User: An arginine on one of the target's helices faces a cluster of acidic binder side chains. The target is the biliverdin-producing heme oxygenase of Luteimonas, and the design is a 93-residue minibinder.

Target sequence: MPLTALKPVADVRDRLRDATLSAHQRLDGLLASGLADIRTYHGYVRGMHRFIGDAEVVLDEPPLRSLWLARDLVALEQAPLPPRGVLRRVTDADERLGWQYVIAGSSMGARVLVRDARRLGLTAGRGATFLDRHAIDGEWPGVVRQLQALDPTGTREALLARGAHDAFAAAEACLRRALFMDELP

Starting binder: MNEEELAKEYVKLFREAVEVASKVKDLEKKKEIFRKYIEKGYEIAEKYKASKSNLLHFLAKAAGDDGLRGNPKLAEVFLDVLEEAVEEVRKEQ

The predicted pose of the binder on its target:
């Protein structure tokens, strides 16, 4: 094998993106038409509130983003989704980074979706606090730096991928409950 | 850890906080009441060896689930104070 370039082309971030691509695409498919009407918007907020709130517990983090979503539920007079199942706390740093990858990475989707909220007449403090703040949340570069600093061993990458996969699955489950299952409080 | 007993104490604390704050009209006094009850909540969490984040998650859920949904003005005051507390805890980490 030449000493140059053949192995360094794909880094940990690229491999993680590829490994989770289908999970990401399933999530995007749930909102294929964006947040086109207020009923879809309510479902989005209810689903994301459950997902983000659960993720913050899983990571043992303070409820920052879920408070933004709680504010939106209050403004929209919508009930939160009830919790379902048992949350497994995640303590391994690489597995935690996988969860953080999904949460922080969703800020790019928020940049698109915040325009939909605006078209519905919703703004920060008036139903769209989460999308407005999350769209400009600066946490993504820090996650990228941690991914680039990760020593690419198979065990560490497996835990990273497990965390990201579990987070995507949790988000999909919460959004399906809120958008298509019409769960009542 | 006795999570069920902790949750019962949190429920009692939250209900008392809402009742006391509801009787006061002054906005800044409502905020001070909620700040004091959050501090009491931290003491309860510490007694059960739970983190400040554990209390804050309970309160975030409580704000959305029942006791405040029919009172949006009080809910907004509580959420303002709760967000303040979250930022303080984030700085400690």
């Amino acid at each position: 094998m030449p000493l140059t370039a053949l192995k360094p082309v794909a880094d940990v971030r690229d491999r993680l993106r590829d490994a989770t691509l289908s999970a990401h695409q399933r999530l995007d498919g749930l909102l294929a038409s964006g947040l086109a009407d207020i009923r879809t918007y309510h479902g989005y907020v209810r689903g994301m509130h459950r997902f983000i709130g659960d993720a913050e517990v899983v990571l043992d983090e303070p409820p920052l983003r879920s408070l933004w979503l709680a504010r939106d539920l209050v403004a929209l007079e919508q009930a939160p989704l009830p919790p379902r199942g048992v949350l497994r706390r995640v303590t391994d740093a690489d597995e935690r980074l996988g969860w953080q990858y999904v949460i922080a990475g969703s800020s790019m989707g928020a940049r698109v979706l915040v325009r939909d909220a605006r078209r519905l007449g919703l703004t920060a403090g008036r139903g769209a606090t989460f999308l407005d703040r999350h769209a400009i949340d600066g946490e993504w570069p820090g996650v990228v730096r941690q991914l680039q600093a990760l020593d690419p061993t198979g065990t560490r990458e497996a835990l990273l991928a497990r965390g990201a996969h579990d987070a995507f699955a949790a988000a999909e489950a919460c959004l399906r409950r809120a958008l298509f299952m019409d769960e009542l409080p | 850890m006795n999570e069920e007993e902790l949750a019962k104490e949190y429920v009692k604390l939250f209900r008392e906080a809402v009742e006391v704050a509801s009787k006061v009209k002054d906005l800044e006094k409502k905020k001070e009441i909620f700040r004091k009850y959050i501090e009491k909540g931290y003491e309860i969490a510490e007694k059960y060896k739970a983190s400040k984040s554990n209390l804050l998650h309970f309160l975030a859920k409580a704000a959305g689930d029942d006791g405040l949904r029919g009172n949006p003005k009080l809910a907004e005051v509580f959420l303002d104070v709760l967000e303040e507390a979250v930022e303080e805890v984030r700085k400690e980490q």

How do they meet?

Expert: Every structure and binding effect here is a model's prediction, with no experiment behind it. That target arginine, Arg71, forms salt bridges with Asp80 and Glu83 on the binder's helix 4. The same helix lays Leu79, Leu82 and Val86 along the target's Ala70, Leu67 and Pro63, while helix 3 meets the target around Glu56, Val57 and Pro63. Each variant is compared with the reference, the best design so far.

User: The binder's Glu83 pairs with the target's Arg71 and Arg133. What happens with arginine in place of Glu83?

Expert: The variant ties with the reference in silico and is set aside. The new arginine sits near the like-charged target Arg71, while helix 3 gains contacts with the target's His49, Gly53 and Pro62, which may offset the lost bridges.

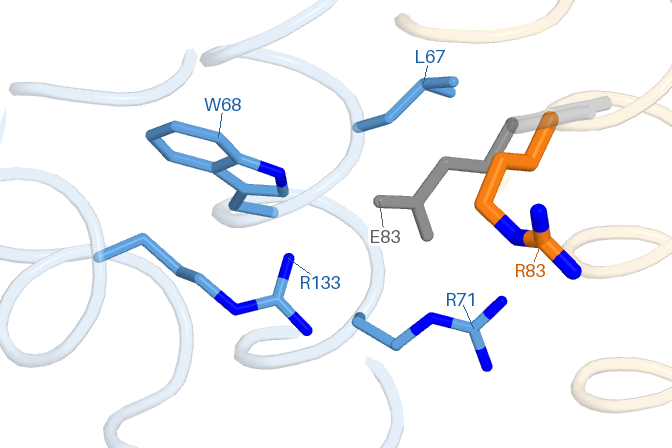
Arginine (orange) in place of the binder's Glu83 (gray), with the target's Leu67, Trp68, Arg71 and Arg133 in blue. Dashes in these pictures mark polar contacts in a single prediction; some don't hold up in repeat predictions, and the text doesn't count them.

User: And lysine in place of Glu76, a helix 4 residue that grazes the target's Arg71?

Expert: Predicted performance is level, so glutamate stays. The lysine finds no lasting partner, and there was probably little to lose.

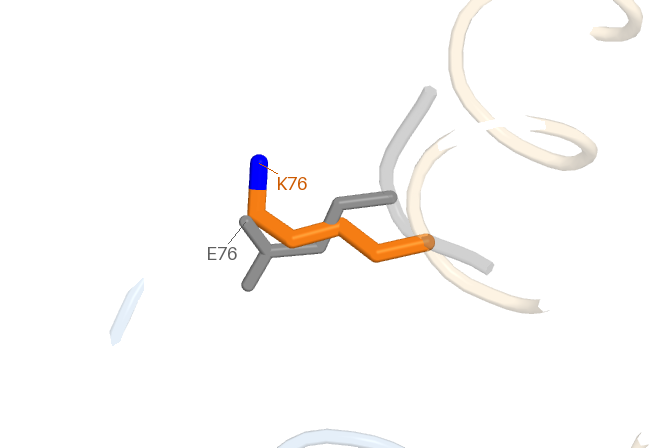
Lysine in place of the binder's Glu76, with no target residue near enough to draw.

User: On helix 3, the binder's His57 rests against the target's Glu56, Val57 and Pro63 and hydrogen-bonds to its Glu61 backbone. What about asparagine in place of His57?

Expert: This variant outperforms the reference in silico and takes over that role. Asparagine keeps the same contacts. Elsewhere, binder Glu3 gains a salt bridge to target Arg89, binder Ser51 hydrogen-bonds to target Asp60, and binder Ser53 meets target Glu61. A smaller side chain that still donates a hydrogen bond may let the neighboring surface settle closer.

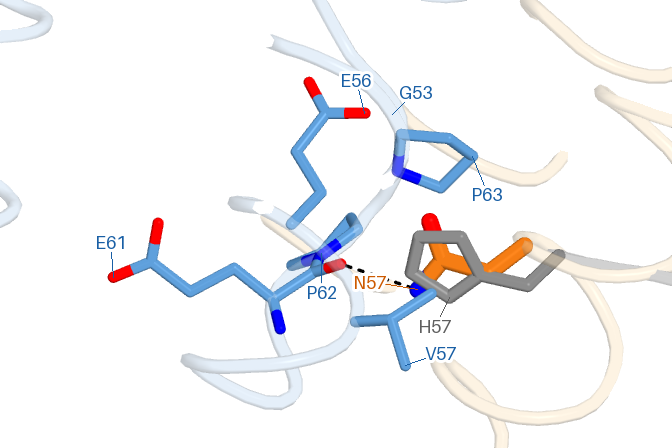
Asparagine in place of the binder's His57, with the target's Glu56, Val57, Glu61 and Pro63.

User: What does aspartate in place of Pro72 do? That helix 4 proline brushes the target's Val74.

Expert: It makes no appreciable computed difference and is dropped. Aspartate leans on target Val74, but binder Ala75 loses that contact, and the new charge lies near the acidic target Glu77. The effects may cancel.

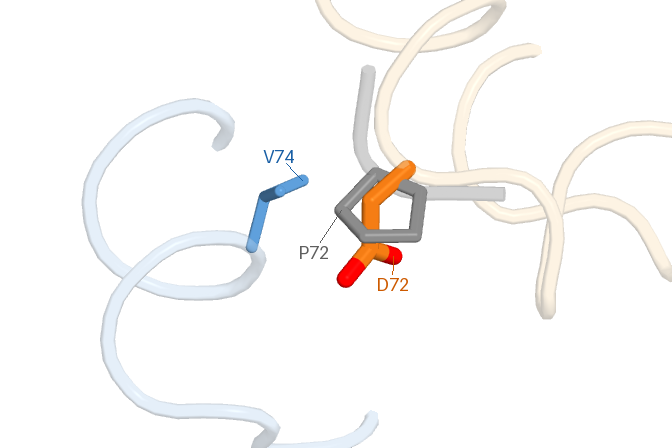
Aspartate in place of the binder's Pro72, beside the target's Val74.

User: On helix 1, Glu3 bridges to the target's Arg89. How does methionine in place of Glu3 fare?

Expert: It matches the reference in silico, and glutamate remains. Methionine holds no stable contact, while binder Glu76 gains a salt bridge to target Arg71, possibly in compensation.

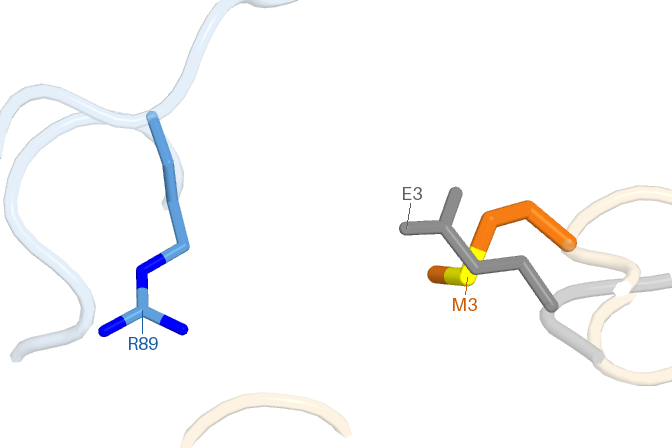
Methionine in place of the binder's Glu3, with the target's Arg89.

User: What about tyrosine in place of Asp80, a helix 4 salt bridge partner of the target's Arg71?

Expert: The prediction is a draw, leaving the reference unchanged. Tyrosine does not settle on the target. Binder Leu79 also loses a backbone hydrogen bond with target Arg71, and binder Lys61 leaves target Gly53. The contacts don't explain why these losses are tolerated.

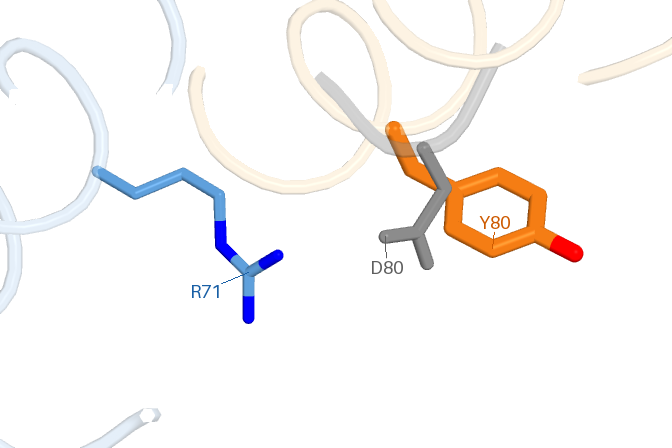
Tyrosine in place of the binder's Asp80, with the target's Arg71.

User: Asp65, in a binder loop, skims the target's Pro80. And with leucine in place of Asp65?

Expert: The two designs are comparable in silico, so aspartate is kept. Leucine also only skims the proline, probably burying too little surface to matter, although binder Lys61 gains contact with target Arg50.

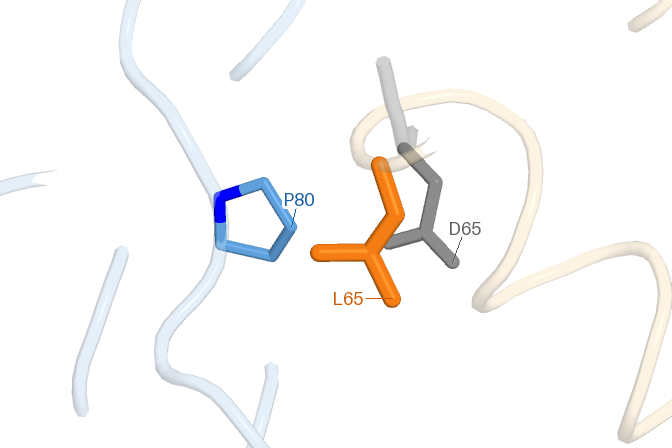
Leucine in place of the binder's Asp65, near the target's Pro80.

User: How about aspartate in place of Glu3, shortening the binder's acid that pairs with target Arg89?

Expert: Modelled performance holds steady, and the mutation is not adopted. Aspartate keeps the charge but loses the bridge, presumably for lack of reach.

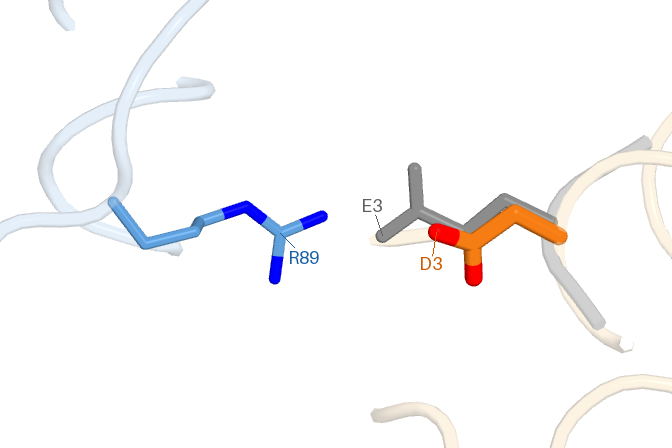
Aspartate in place of the binder's Glu3, with the target's Arg89.

User: Within helix 4, Leu82 lies against the target's Leu67. What follows from proline in place of Leu82?

Expert: In silico it is on a par with the reference, which keeps leucine. Proline still meets target Leu67, and binder Val86 gains target Pro62. However, binder Ala75 leaves target Val74, and binder Leu79 loses its backbone hydrogen bond with target Arg71. Proline usually strains a helix, so this may reflect a shift of helix 4.

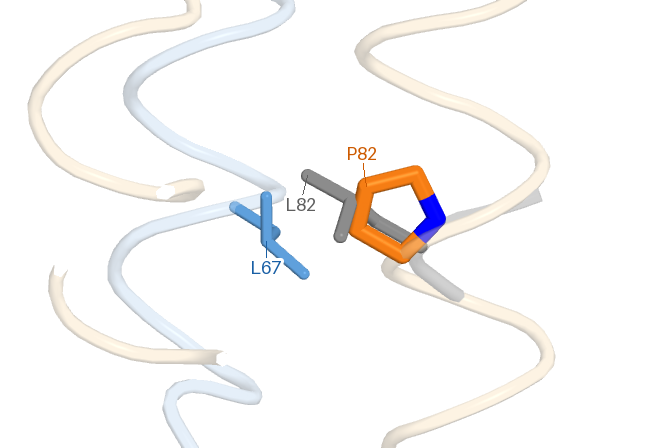
Proline in place of the binder's Leu82, with the target's Leu67.

User: And lysine in place of Glu3, reversing the binder's charge opposite target Arg89?

Expert: Neither design leads in the predictions, so glutamate stays. Lysine has no persistent partner, binder Glu76 pairs with target Arg71, and binder Lys61 parts from target Gly53. As with methionine and aspartate, the helix 1 bridge looks dispensable.

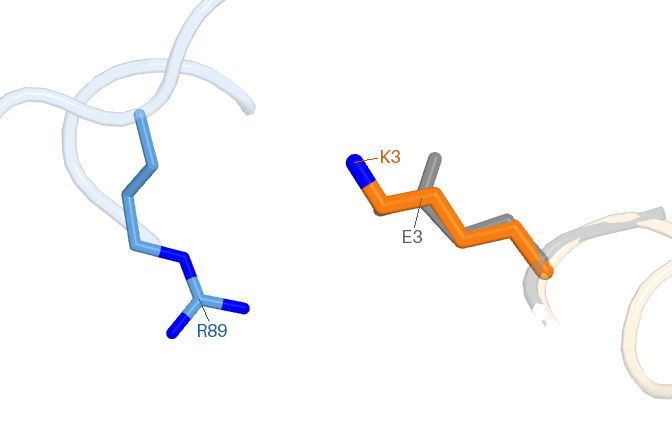
Lysine in place of the binder's Glu3, with the target's Arg89.

User: Lys61 on helix 3 touches the target's Gly53, bridges to its Asp54 and lies near its positive Arg50. What does leucine in place of Lys61 do?

Expert: In silico, the leucine variant outperforms the reference and is carried forward. Leucine nestles against the target's His49, Arg50 and Gly53. Backbone hydrogen bonds now link binder Asn57 with target Glu56 and binder Ala60 with target His49, and binder Glu76 bridges to target Arg71. Meanwhile, binder Asn57 loses target Pro63, and binder Glu83 loses target Arg133. Removing a repulsion and burying nonpolar surface plausibly outweigh the lost salt bridges.

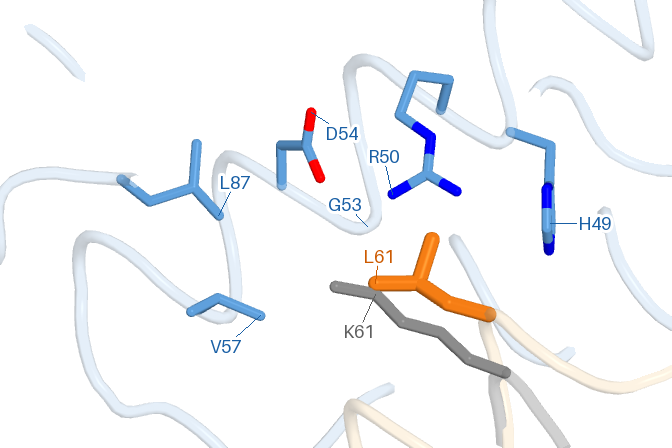
Leucine in place of the binder's Lys61, with the target's His49, Arg50, Gly53 and Asp54.

User: What about glutamine in place of Asp80, where the binder bridges to target Arg71?

Expert: It comes out even in silico and is left behind. Glutamine only grazes the arginine. Binder Leu79 loses target Ala70 and its hydrogen bond with target Arg71, while binder Val86 gains target Leu67. As with tyrosine, neighboring acids may suffice for the arginine.

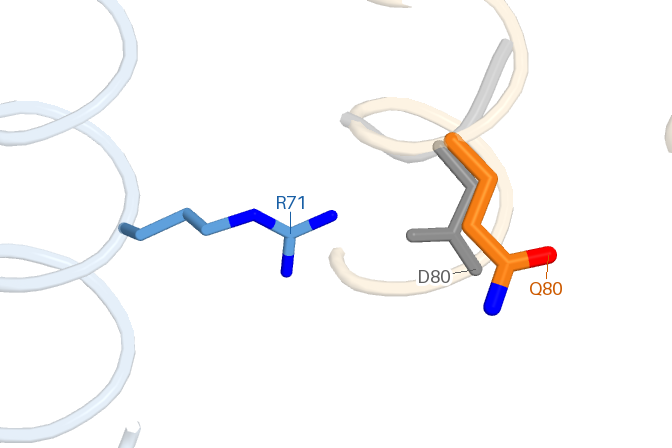
Glutamine in place of the binder's Asp80, with the target's Arg71.

User: And alanine in place of Glu3, trimming the binder's partner for target Arg89?

Expert: The computed result is much the same, and the reference stands. Alanine makes no sustained contact and nothing is gained elsewhere, suggesting that this bridge contributes little.

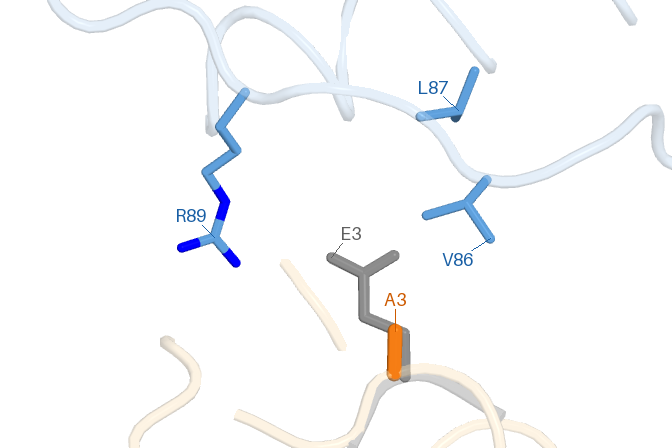
Alanine in place of the binder's Glu3, with the target's Val86, Leu87 and Arg89.

User: Val89 on helix 4 just reaches the target's Pro62. How does leucine in place of Val89 compare?

Expert: It ties in silico, so valine is retained. Leucine meets the proline more fully, and binder Val86 gains target Leu67. In what looks like an even trade, binder Gln93 loses target Pro62, binder Glu83 loses target Leu67, and binder Asn57 loses its hydrogen bond to target Glu56.

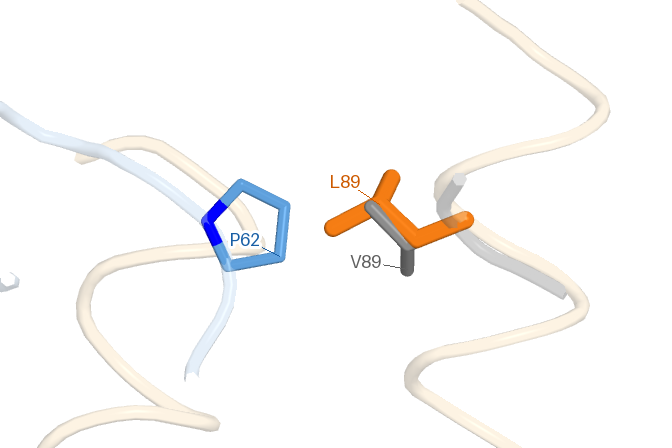
Leucine in place of the binder's Val89, beside the target's Pro62.

User: Ala63, in a binder loop, lightly contacts the target's Ala70, Leu73 and Pro80. What about aspartate in place of Ala63?

Expert: No real change is predicted, and alanine stays. Aspartate bridges to the target's Arg50 and touches its Pro83, and binder Glu83 regains target Arg133. Binder Asn57 lets go of target Glu56, perhaps cancelling those gains.

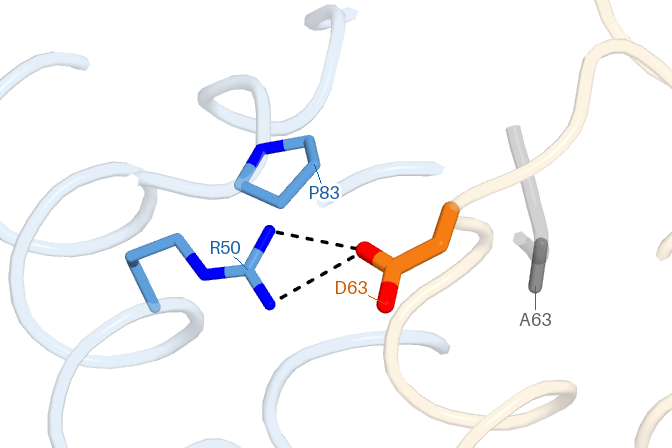
Aspartate in place of the binder's Ala63, with the old binder overlaid on the new pose and the target's Arg50 and Pro83.

User: And alanine in place of Pro72, where the binder brushes target Val74?

Expert: This variant equals the reference in silico and is not taken up. Alanine's contact is just as light. Binder Ala60 gains target Ser66, apparently to little effect.

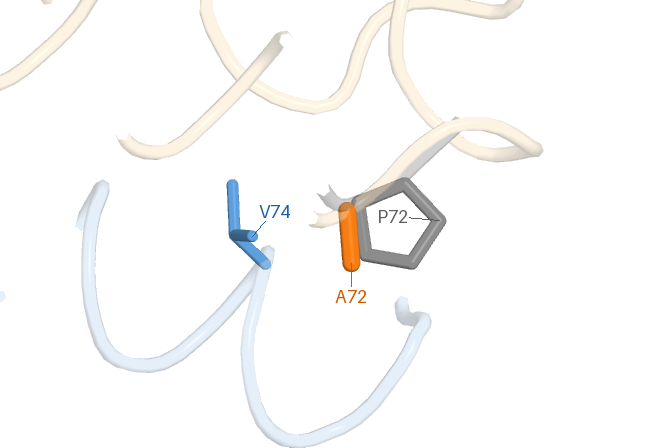
Alanine in place of the binder's Pro72, near the target's Val74.

User: Which design is best overall?

Expert: The one with asparagine in place of His57 and leucine in place of Lys61. It far outperforms the starting binder in silico, and its interface is predicted with confidence.

Final binder: MNEEELAKEYVKLFREAVEVASKVKDLEKKKEIFRKYIEKGYEIAEKYKASKSNLLNFLALAAGDDGLRGNPKLAEVFLDVLEEAVEEVRKEQ

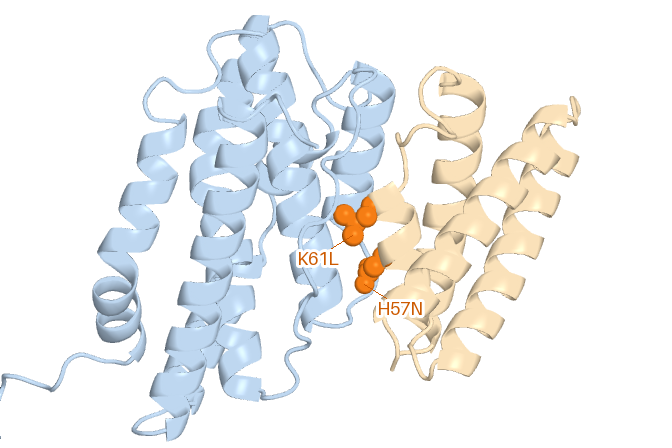
The final complex, with the target pale blue, the binder pale orange and the mutated side chains as orange spheres.

User: What does this target want from a binder?

Expert: On helix 3, the predictions favor a compact hydrogen-bond donor at position 57, facing the backbone of the target's Glu56 and Glu61. They also favor a nonpolar side chain at binder position 61, against the target's His49, Arg50 and Gly53, where a positive charge seems best avoided.

The modelled interface also rests on the binder's nonpolar Leu56, Ala60, Leu79, Leu82 and Val86, covering the target from Pro63 to Val74, though of these only Leu82 is varied. Acids at binder positions 76, 80 and 83 surround target Arg71, and each tolerates the single replacements tried.

The predictions show no preference among the residues tried at binder position 3, and no reward for adding a contact at binder position 63, 72 or 89 while giving up others.